Mutations in a nanobody designed against GpW

The nanobody covered a surface of GpW, a protein from Alphaproteobacteria, where strands lie beside a helix. Hydrophobic side chains from both form a patch bordered by acidic and polar residues. All structures and outcomes here were computed predictions, and no binding was measured.

Target sequence: MSISSIIQIGGEDVDINAPCDVVTALKKRLIAVASGSSELIIRMGGEEVTFSKANVTQLKSLIADYEGQCARANGKGRQGRSRRLRFI

Starting nanobody: QVQLQESGGGLVQAGGSLRLSCAASGNTSSIIYTGWYRQAPGKERELVAGIAVGGKTNYADSVKGRFTISRDNAKNTVYLQMNSLKPEDTAVYYCAVRPTLRGLNSDEYGYWGQGTQVTVSS

In silico complex, binder last:
């Protein structure tokens, strides 16, 4: 098991290699961070990143990056299943 | 894209001080983490110091108490103040920025400077 791929987002264990799960965990806290009602702490081994209202732009940029990764992962998985607009 | 310009390296006597600068330009709002790394001849590149969004810092054990990392957000510049320099601090020093959550030990998903030489004579 690669423990190095597991990070904590707001106290939740998330696999960094599962970008859609990363998006979900980040978005849970976006409104509270943007409003200033809480901070989001991400722990990555011995590293800690903290998002507050003052740096919500960096949090939004991070979410957009992982949304792109999630979409690419879904595209790989969706190649054999087709989009909703197709019959396969 | 983020571009990085390192400066401040040079030759210094043991016990001396240097201040390295890493100026970032481009899409600087995407920066999550900035780190200083070093590589001496025949050795693996190692993290020296890092500073995260939110201000949390970390240091390699070998430099704690001697080196200080800091950030000037208005200038998009990260500094490494290196005091009490020793010959074993001789290395090429690199700054790198990370727009992702990959850890400090990963060299993927980051932007790197070209490096600045620090040489500490005994």
């Amino acid at each position: 098991m690669s423990i190095s791929s597991i990070i904590q987002i707001g106290g939740e264990d998330v696999d960094i290699n599962a970008p859609c799960d990363v998006v979900t965990a980040l978005k849970k806290r976006l409104i509270a961070v943007a409003s200033g009602s809480s901070e989001l702490i991400i722990r990555m081994g011995g590293e800690e990143v903290t998002f507050s209202k003052a740096n919500v732009t960096q949090l939004k940029s991070l979410i957009a990056d992982y949304e792109g990764q999630c979409a690419r992962a879904n595209g790989k998985g969706r190649q054999g299943r087709s989009r909703r607009l197709r019959f396969i | 894209q983020v571009q990085l310009q390192e400066s401040g390296g040079g030759l210094v006597q043991a016990g001396g001080s240097l201040r390295l600068s890493c100026a970032a330009s481009g899409n600087t709002s995407s920066i999550i983490y900035t780190g200083w790394y070093r590589q001496a001849p025949g050795k693996e590149r190692e993290l020296v110091a890092g500073i995260a969004v939110g201000g949390k810092t970390n240091y390699a054990d070998s430099v704690k108490g001697r080196f200080t990392i800091s950030r000037d957000n208005a200038k998009n510049t990260v500094y490494l103040q290196m005091n009490s320099l020793k010959p074993e601090d001789t290395a090429v020093y690199y700054c790198a920025v990370r727009p992702t959550l990959r850890g400090l030990n990963s060299d993927e998903y980051g932007y790197w400077g070209q490096g600045t030489q620090v040489t500490v004579s005994s």

In the starting model, Ile32 in the binder's CDR1 loop rested on target Val49, Phe51 and Leu62. In CDR2, Val53 made a backbone-to-backbone hydrogen bond with target Thr50, and Lys56 formed a salt bridge with target Glu48. In CDR3, Leu101 lay among target Ile7, Ile16, Ile42, Met44, Leu62 and Tyr66. This design was the first lead.

Leucine in place of Ile32, with tryptophan in place of Leu101, gave a large predicted loss. The binder could no longer be placed reliably. Both original residues sat on the hydrophobic patch, so their replacements may have fitted it poorly despite being hydrophobic themselves.

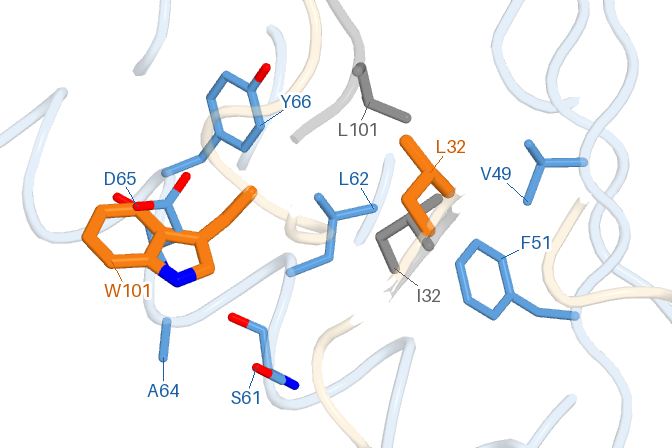
Leucine in place of Ile32 and tryptophan in place of Leu101, overlaid on the earlier pose, with old side chains gray, new ones orange and target residues including Phe51, Leu62 and Tyr66 blue. Dashes in these pictures mark polar contacts in a single prediction; a bond that most other predictions lack is treated as absent in the text.

Asparagine in place of Ser29 and serine in place of Asn58 produced a predicted gain, and this variant became the current lead. In CDR1, Ser29 had only grazed the target helix, whereas Asn29 settled against its Thr57. Binder position 58, in CDR2, made no lasting contact either way, and Val53 lost touch with target Gln58. Neither mutation could be credited separately.

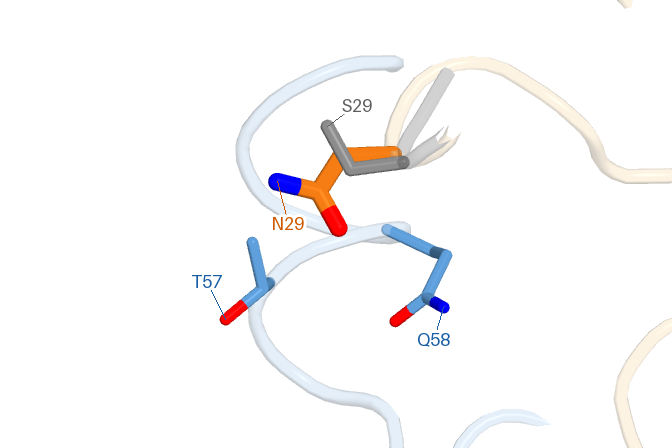
Asparagine in place of Ser29, beside target Thr57 and Gln58.

Histidine in place of Ser30, isoleucine in place of Arg102 and tyrosine in place of Leu104 brought a large predicted loss. His30 and Tyr104 reached target Ser61 and Asn17, respectively. Ile102 bonded to target Tyr66 through its backbone but lacked arginine's hydrogen bond to target Asn17. The Lys56 salt bridge also went, as did Leu101's packing against target Ile7 and Tyr66, suggesting that new peripheral contacts came at the expense of established ones.

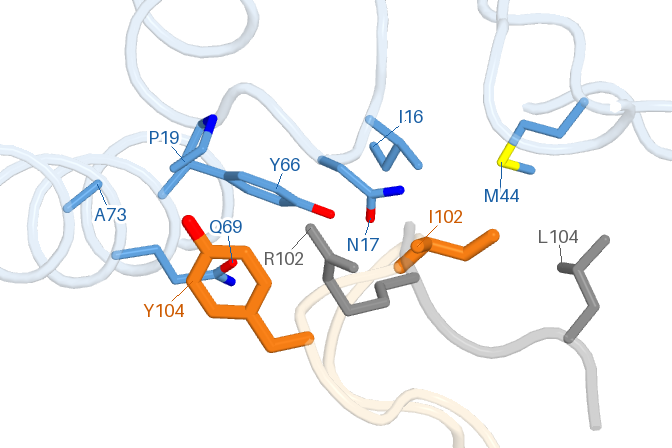
Isoleucine in place of Arg102 and tyrosine in place of Leu104, near target Ile16, Asn17 and Tyr66.

With phenylalanine in place of Asn29 and leucine in place of Ala52, the predicted loss was large, and no dependable complex emerged. Ala52 in CDR2 had lain directly against target Val49, where leucine may have lacked room, though the new ring at position 29 could also have contributed.

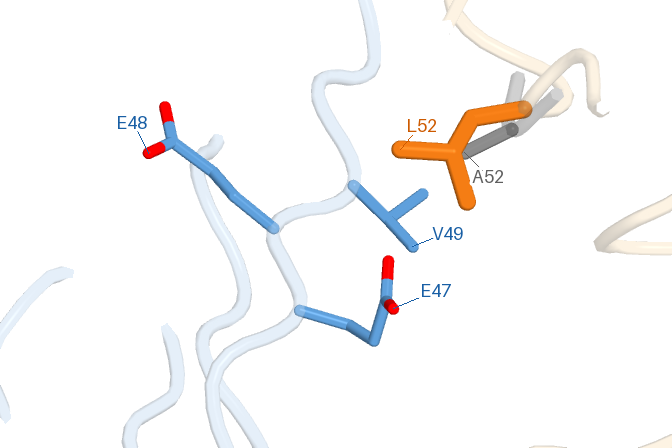
Leucine in place of Ala52, beside target Glu47, Glu48 and Val49.

Threonine in place of both Ser30 and Val53, with isoleucine in place of Leu104, left the prediction essentially unchanged. Thr53, similar to valine in shape but more polar, kept only target Phe51 among its partners. Ile104 picked up target Met44, while position 30 still skimmed target Ser61. These effects may have cancelled, and the current lead stayed.

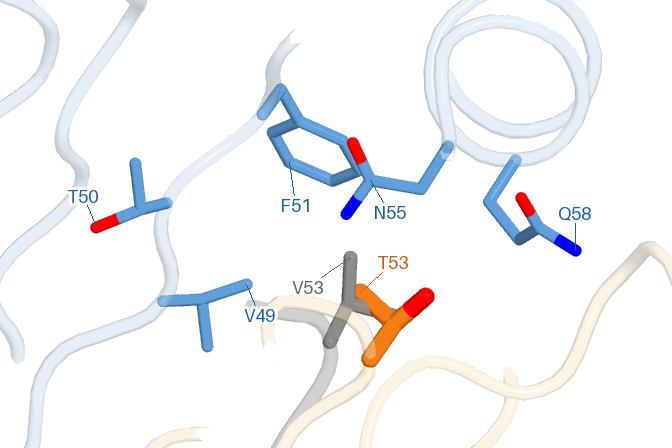
Threonine in place of Val53, near target Val49, Thr50, Phe51 and Asn55.

Phenylalanine in place of Tyr33, asparagine in place of Ser58 and tyrosine in place of Asn105 yielded a large predicted gain, and all three were carried forward. Tyr33 in CDR1 had contacted target Glu47, while Phe33 also reached target Met44 and Val49, plausibly because a ring without a hydroxyl suited those nonpolar neighbours. Two previously unengaged positions joined in: the restored Asn58 hydrogen-bonded to the backbone of target Gly46, and Tyr105 in CDR3 leaned on target Glu47. Leu104's backbone also bonded to that glutamate. The gain came despite losing the Lys56 salt bridge and a backbone bond between Gly54 and target Thr50.

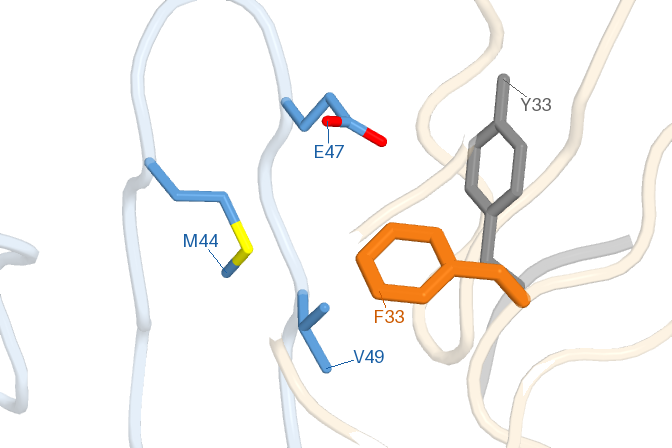
Phenylalanine in place of Tyr33, with target Met44, Glu47 and Val49.

Glycine in place of Ile32, combined with histidine in place of Gly54, led to a large predicted loss. The binder's position became uncertain. Glycine removed a side chain from the hydrophobic patch, and histidine added bulk in CDR2 near target Thr50 and Asn55. Either could have been responsible.

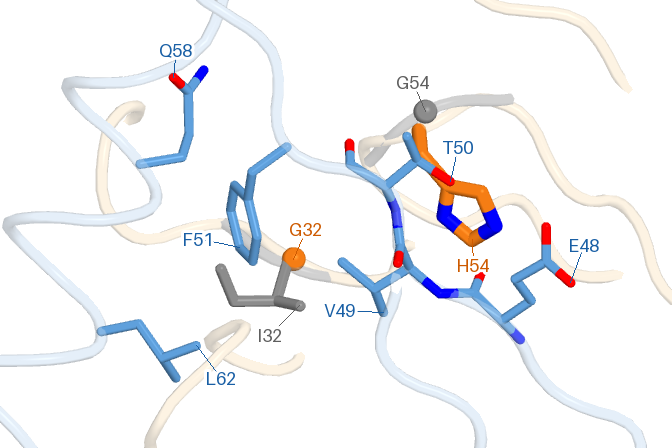
Glycine in place of Ile32 and histidine in place of Gly54, overlaid on the earlier pose near target Val49, Thr50, Phe51 and Leu62.

Tyrosine in place of Val53, on its own, caused a large predicted loss and left no trustworthy pose. Valine had fitted among target Val49, Phe51, Asn55 and Gln58 while pairing its backbone with target Thr50. An aromatic ring was probably too large to permit that close approach.

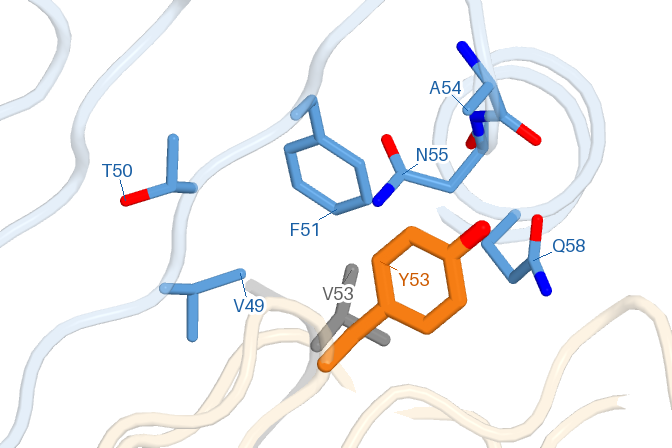
Tyrosine in place of Val53, overlaid on the earlier pose near target Thr50, Phe51, Asn55 and Gln58.

A variant with tyrosine in place of Arg102 and tryptophan in place of Leu104 showed a predicted loss. Tyr102 preserved the contacts with target Ile16 and Asn17. Trp104 still touched target Glu47 but lost the backbone hydrogen bond to it. Phe33 also left that glutamate, and Asn58 released target Gly46, so the larger CDR3 rings may have unsettled neighbouring contacts.

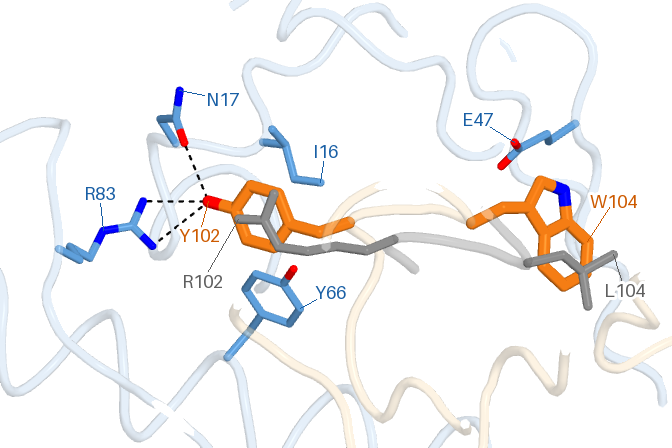
Tyrosine in place of Arg102 and tryptophan in place of Leu104, with target Ile16, Asn17 and Glu47.

Tyrosine in place of Phe33 and glycine in place of Arg102 resulted in a predicted loss. Tyr33 merely brushed target Glu47, and Gly102 gave up target Ile16 and Asn17 for a backbone bond to target Tyr66. The binder shifted and formed new polar contacts, including a salt bridge from Arg98 to target Glu47, which apparently did not make up for the lost packing.

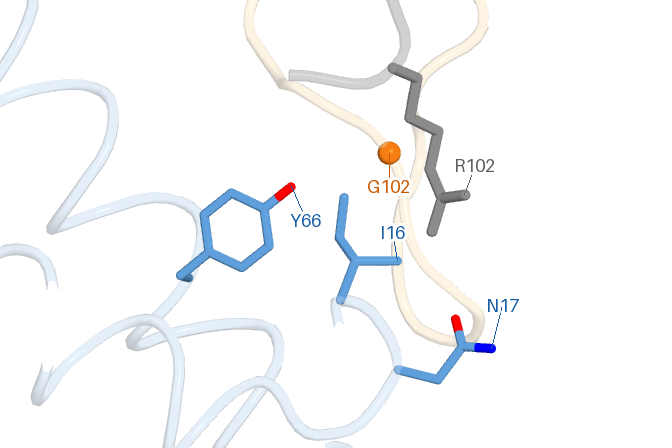
Glycine in place of Arg102, near target Ile16, Asn17 and Tyr66.

Leucine in place of Ile32, now tested alone, gave a large predicted loss. Leu32 kept target Phe51 but lost target Val49 and Leu62, and the adjacent Phe33 came away from target Met44. Since leucine and isoleucine differ only in branching, this site appeared to select for shape as well as hydrophobicity.

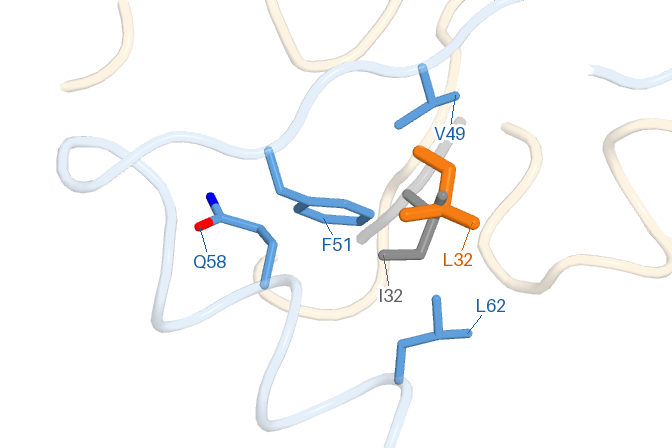
Leucine in place of Ile32, with target Val49, Phe51 and Leu62.

For glycine in place of Asn29, a large loss was predicted. The contact with target Thr57 gave way to a faint one with target Gln58, and Phe33 lost target Met44 and Val49. Glycine's flexibility may have loosened CDR1, passing a disturbance from the rim to the hydrophobic patch.

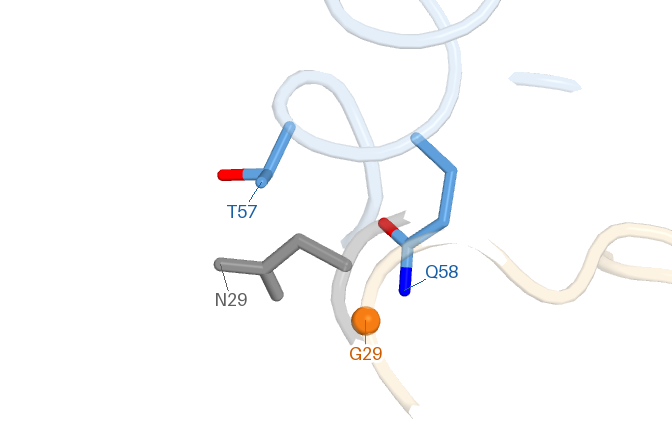
Glycine in place of Asn29, beside target Thr57 and Gln58.

Valine in place of Ser30 and glutamate in place of Leu104 registered a predicted loss. Position 30 remained marginal beside target Ser61. Glu104 kept none of leucine's hold on target Glu47, consistent with repulsion between like charges. Arg98 gained a salt bridge to that target residue, but contacts with target Gly46, Gln58 and Tyr66 were lost elsewhere.

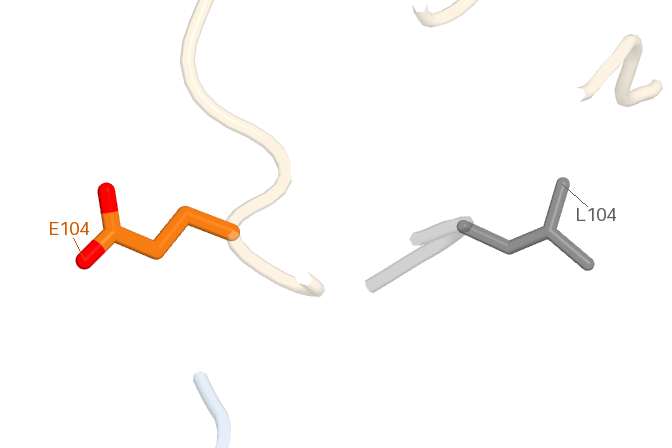
Glutamate in place of Leu104, with the old binder overlaid on the new pose and no target residue near enough to draw.

Serine in place of Asn29 delivered a predicted gain, making this reversion the current lead. Ser29 only skimmed target Thr57, Gln58 and Ser61, and Leu101 lost target Ile7, so the contacts did not explain the result. Asparagine had arrived in a successful pair of mutations, yet serine was preferred when the two were compared directly in this background.

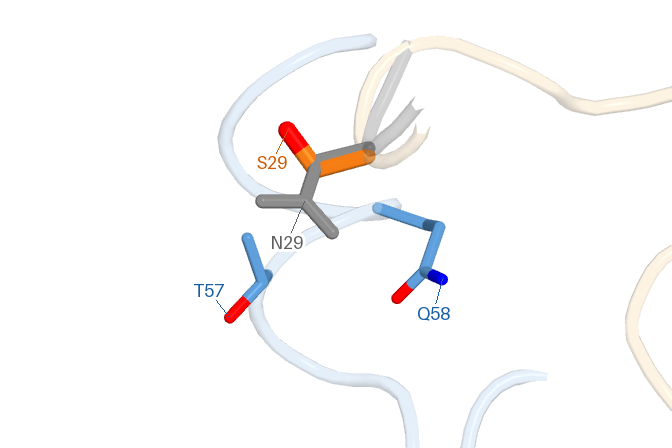
Serine in place of Asn29, beside target Thr57 and Gln58.

Tryptophan in place of Ile32, with threonine in place of Leu104, incurred a large predicted loss. No reliable arrangement was found. Tryptophan probably overfilled the space among target Val49, Phe51, Gln58 and Leu62, although removing leucine from beside target Glu47 may also have mattered.

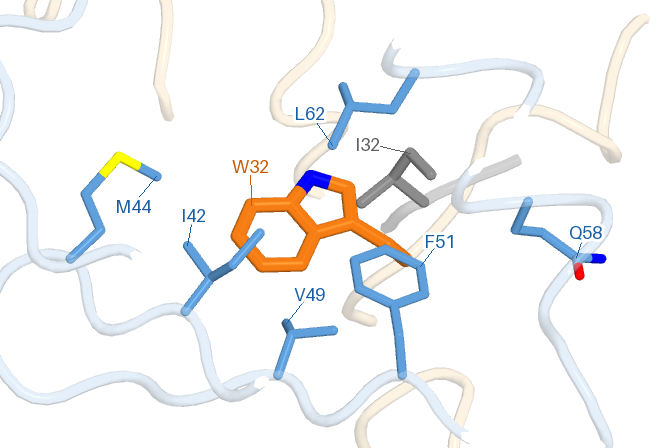
Tryptophan in place of Ile32, among target Met44, Val49, Phe51 and Leu62.

Histidine in place of Ser29, serine in place of Ile31 and arginine in place of Lys56 together made for a large predicted loss, with the pose unresolved. The two CDR1 residues had touched the target helix only lightly, while Lys56 had lain against target Glu48 and bonded to the backbone of target Gly46. Arginine keeps the charge but alters the geometry, though the loss could not be traced to any one mutation.

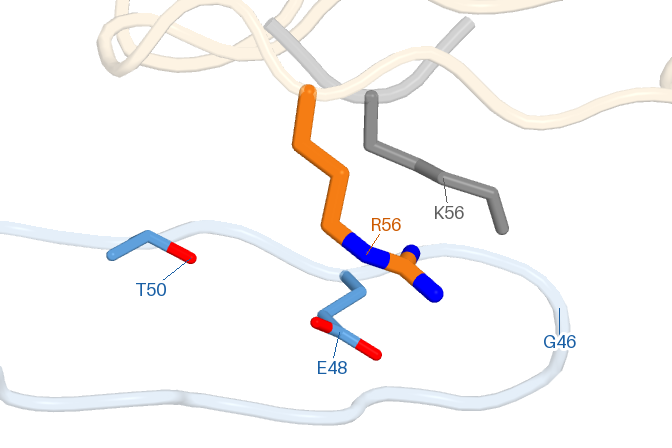
Arginine in place of Lys56, near target Gly46, Glu48 and Thr50.

The best design overall was the variant that restored Ser29. It differed from the start only by phenylalanine in place of Tyr33 and tyrosine in place of Asn105, and it showed a large predicted gain over the start, with a confidently modelled interface.

Final nanobody: QVQLQESGGGLVQAGGSLRLSCAASGNTSSIIFTGWYRQAPGKERELVAGIAVGGKTNYADSVKGRFTISRDNAKNTVYLQMNSLKPEDTAVYYCAVRPTLRGLYSDEYGYWGQGTQVTVSS

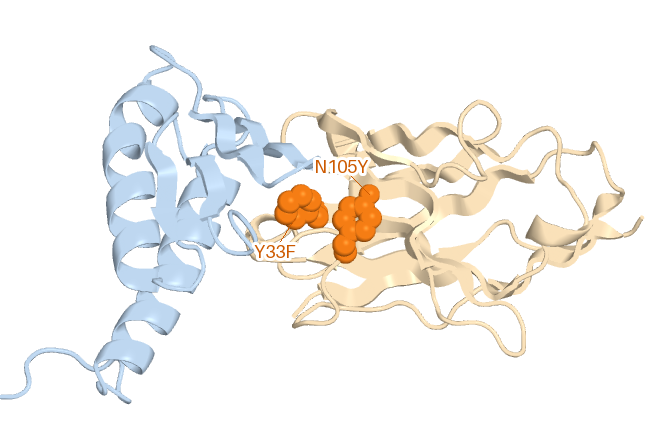
The whole final complex, with the target pale blue, the binder pale orange and side chains that differ from the start as orange spheres.

The predictions favored a binder closely fitted to the target's hydrophobic patch around Met44, Val49, Phe51 and Leu62. The clearest preferences were for isoleucine at binder position 32 and a compact residue such as valine at 53, with its backbone paired to target Thr50. Phe33 and Tyr105 were favored as a pair, placing aromatic rings against target Glu47, with Phe33 extending onto the patch. A small Ala52 and an aliphatic Leu101 completed the core, though neither was mutated alone.

Around that core, the favored design had Lys56 and Asn58 hydrogen-bonding to target Gly46, Arg102 reaching target Ile16 and Asn17, Leu104 against target Glu47, and serine at position 29. The predictions argued against altered branching at 32, an aromatic ring at 53 and glycine at 29. Less directly, they also disfavored extra bulk at 32, 52 or 101, removal of the side chain at 102, and an acidic or large aromatic residue at 104.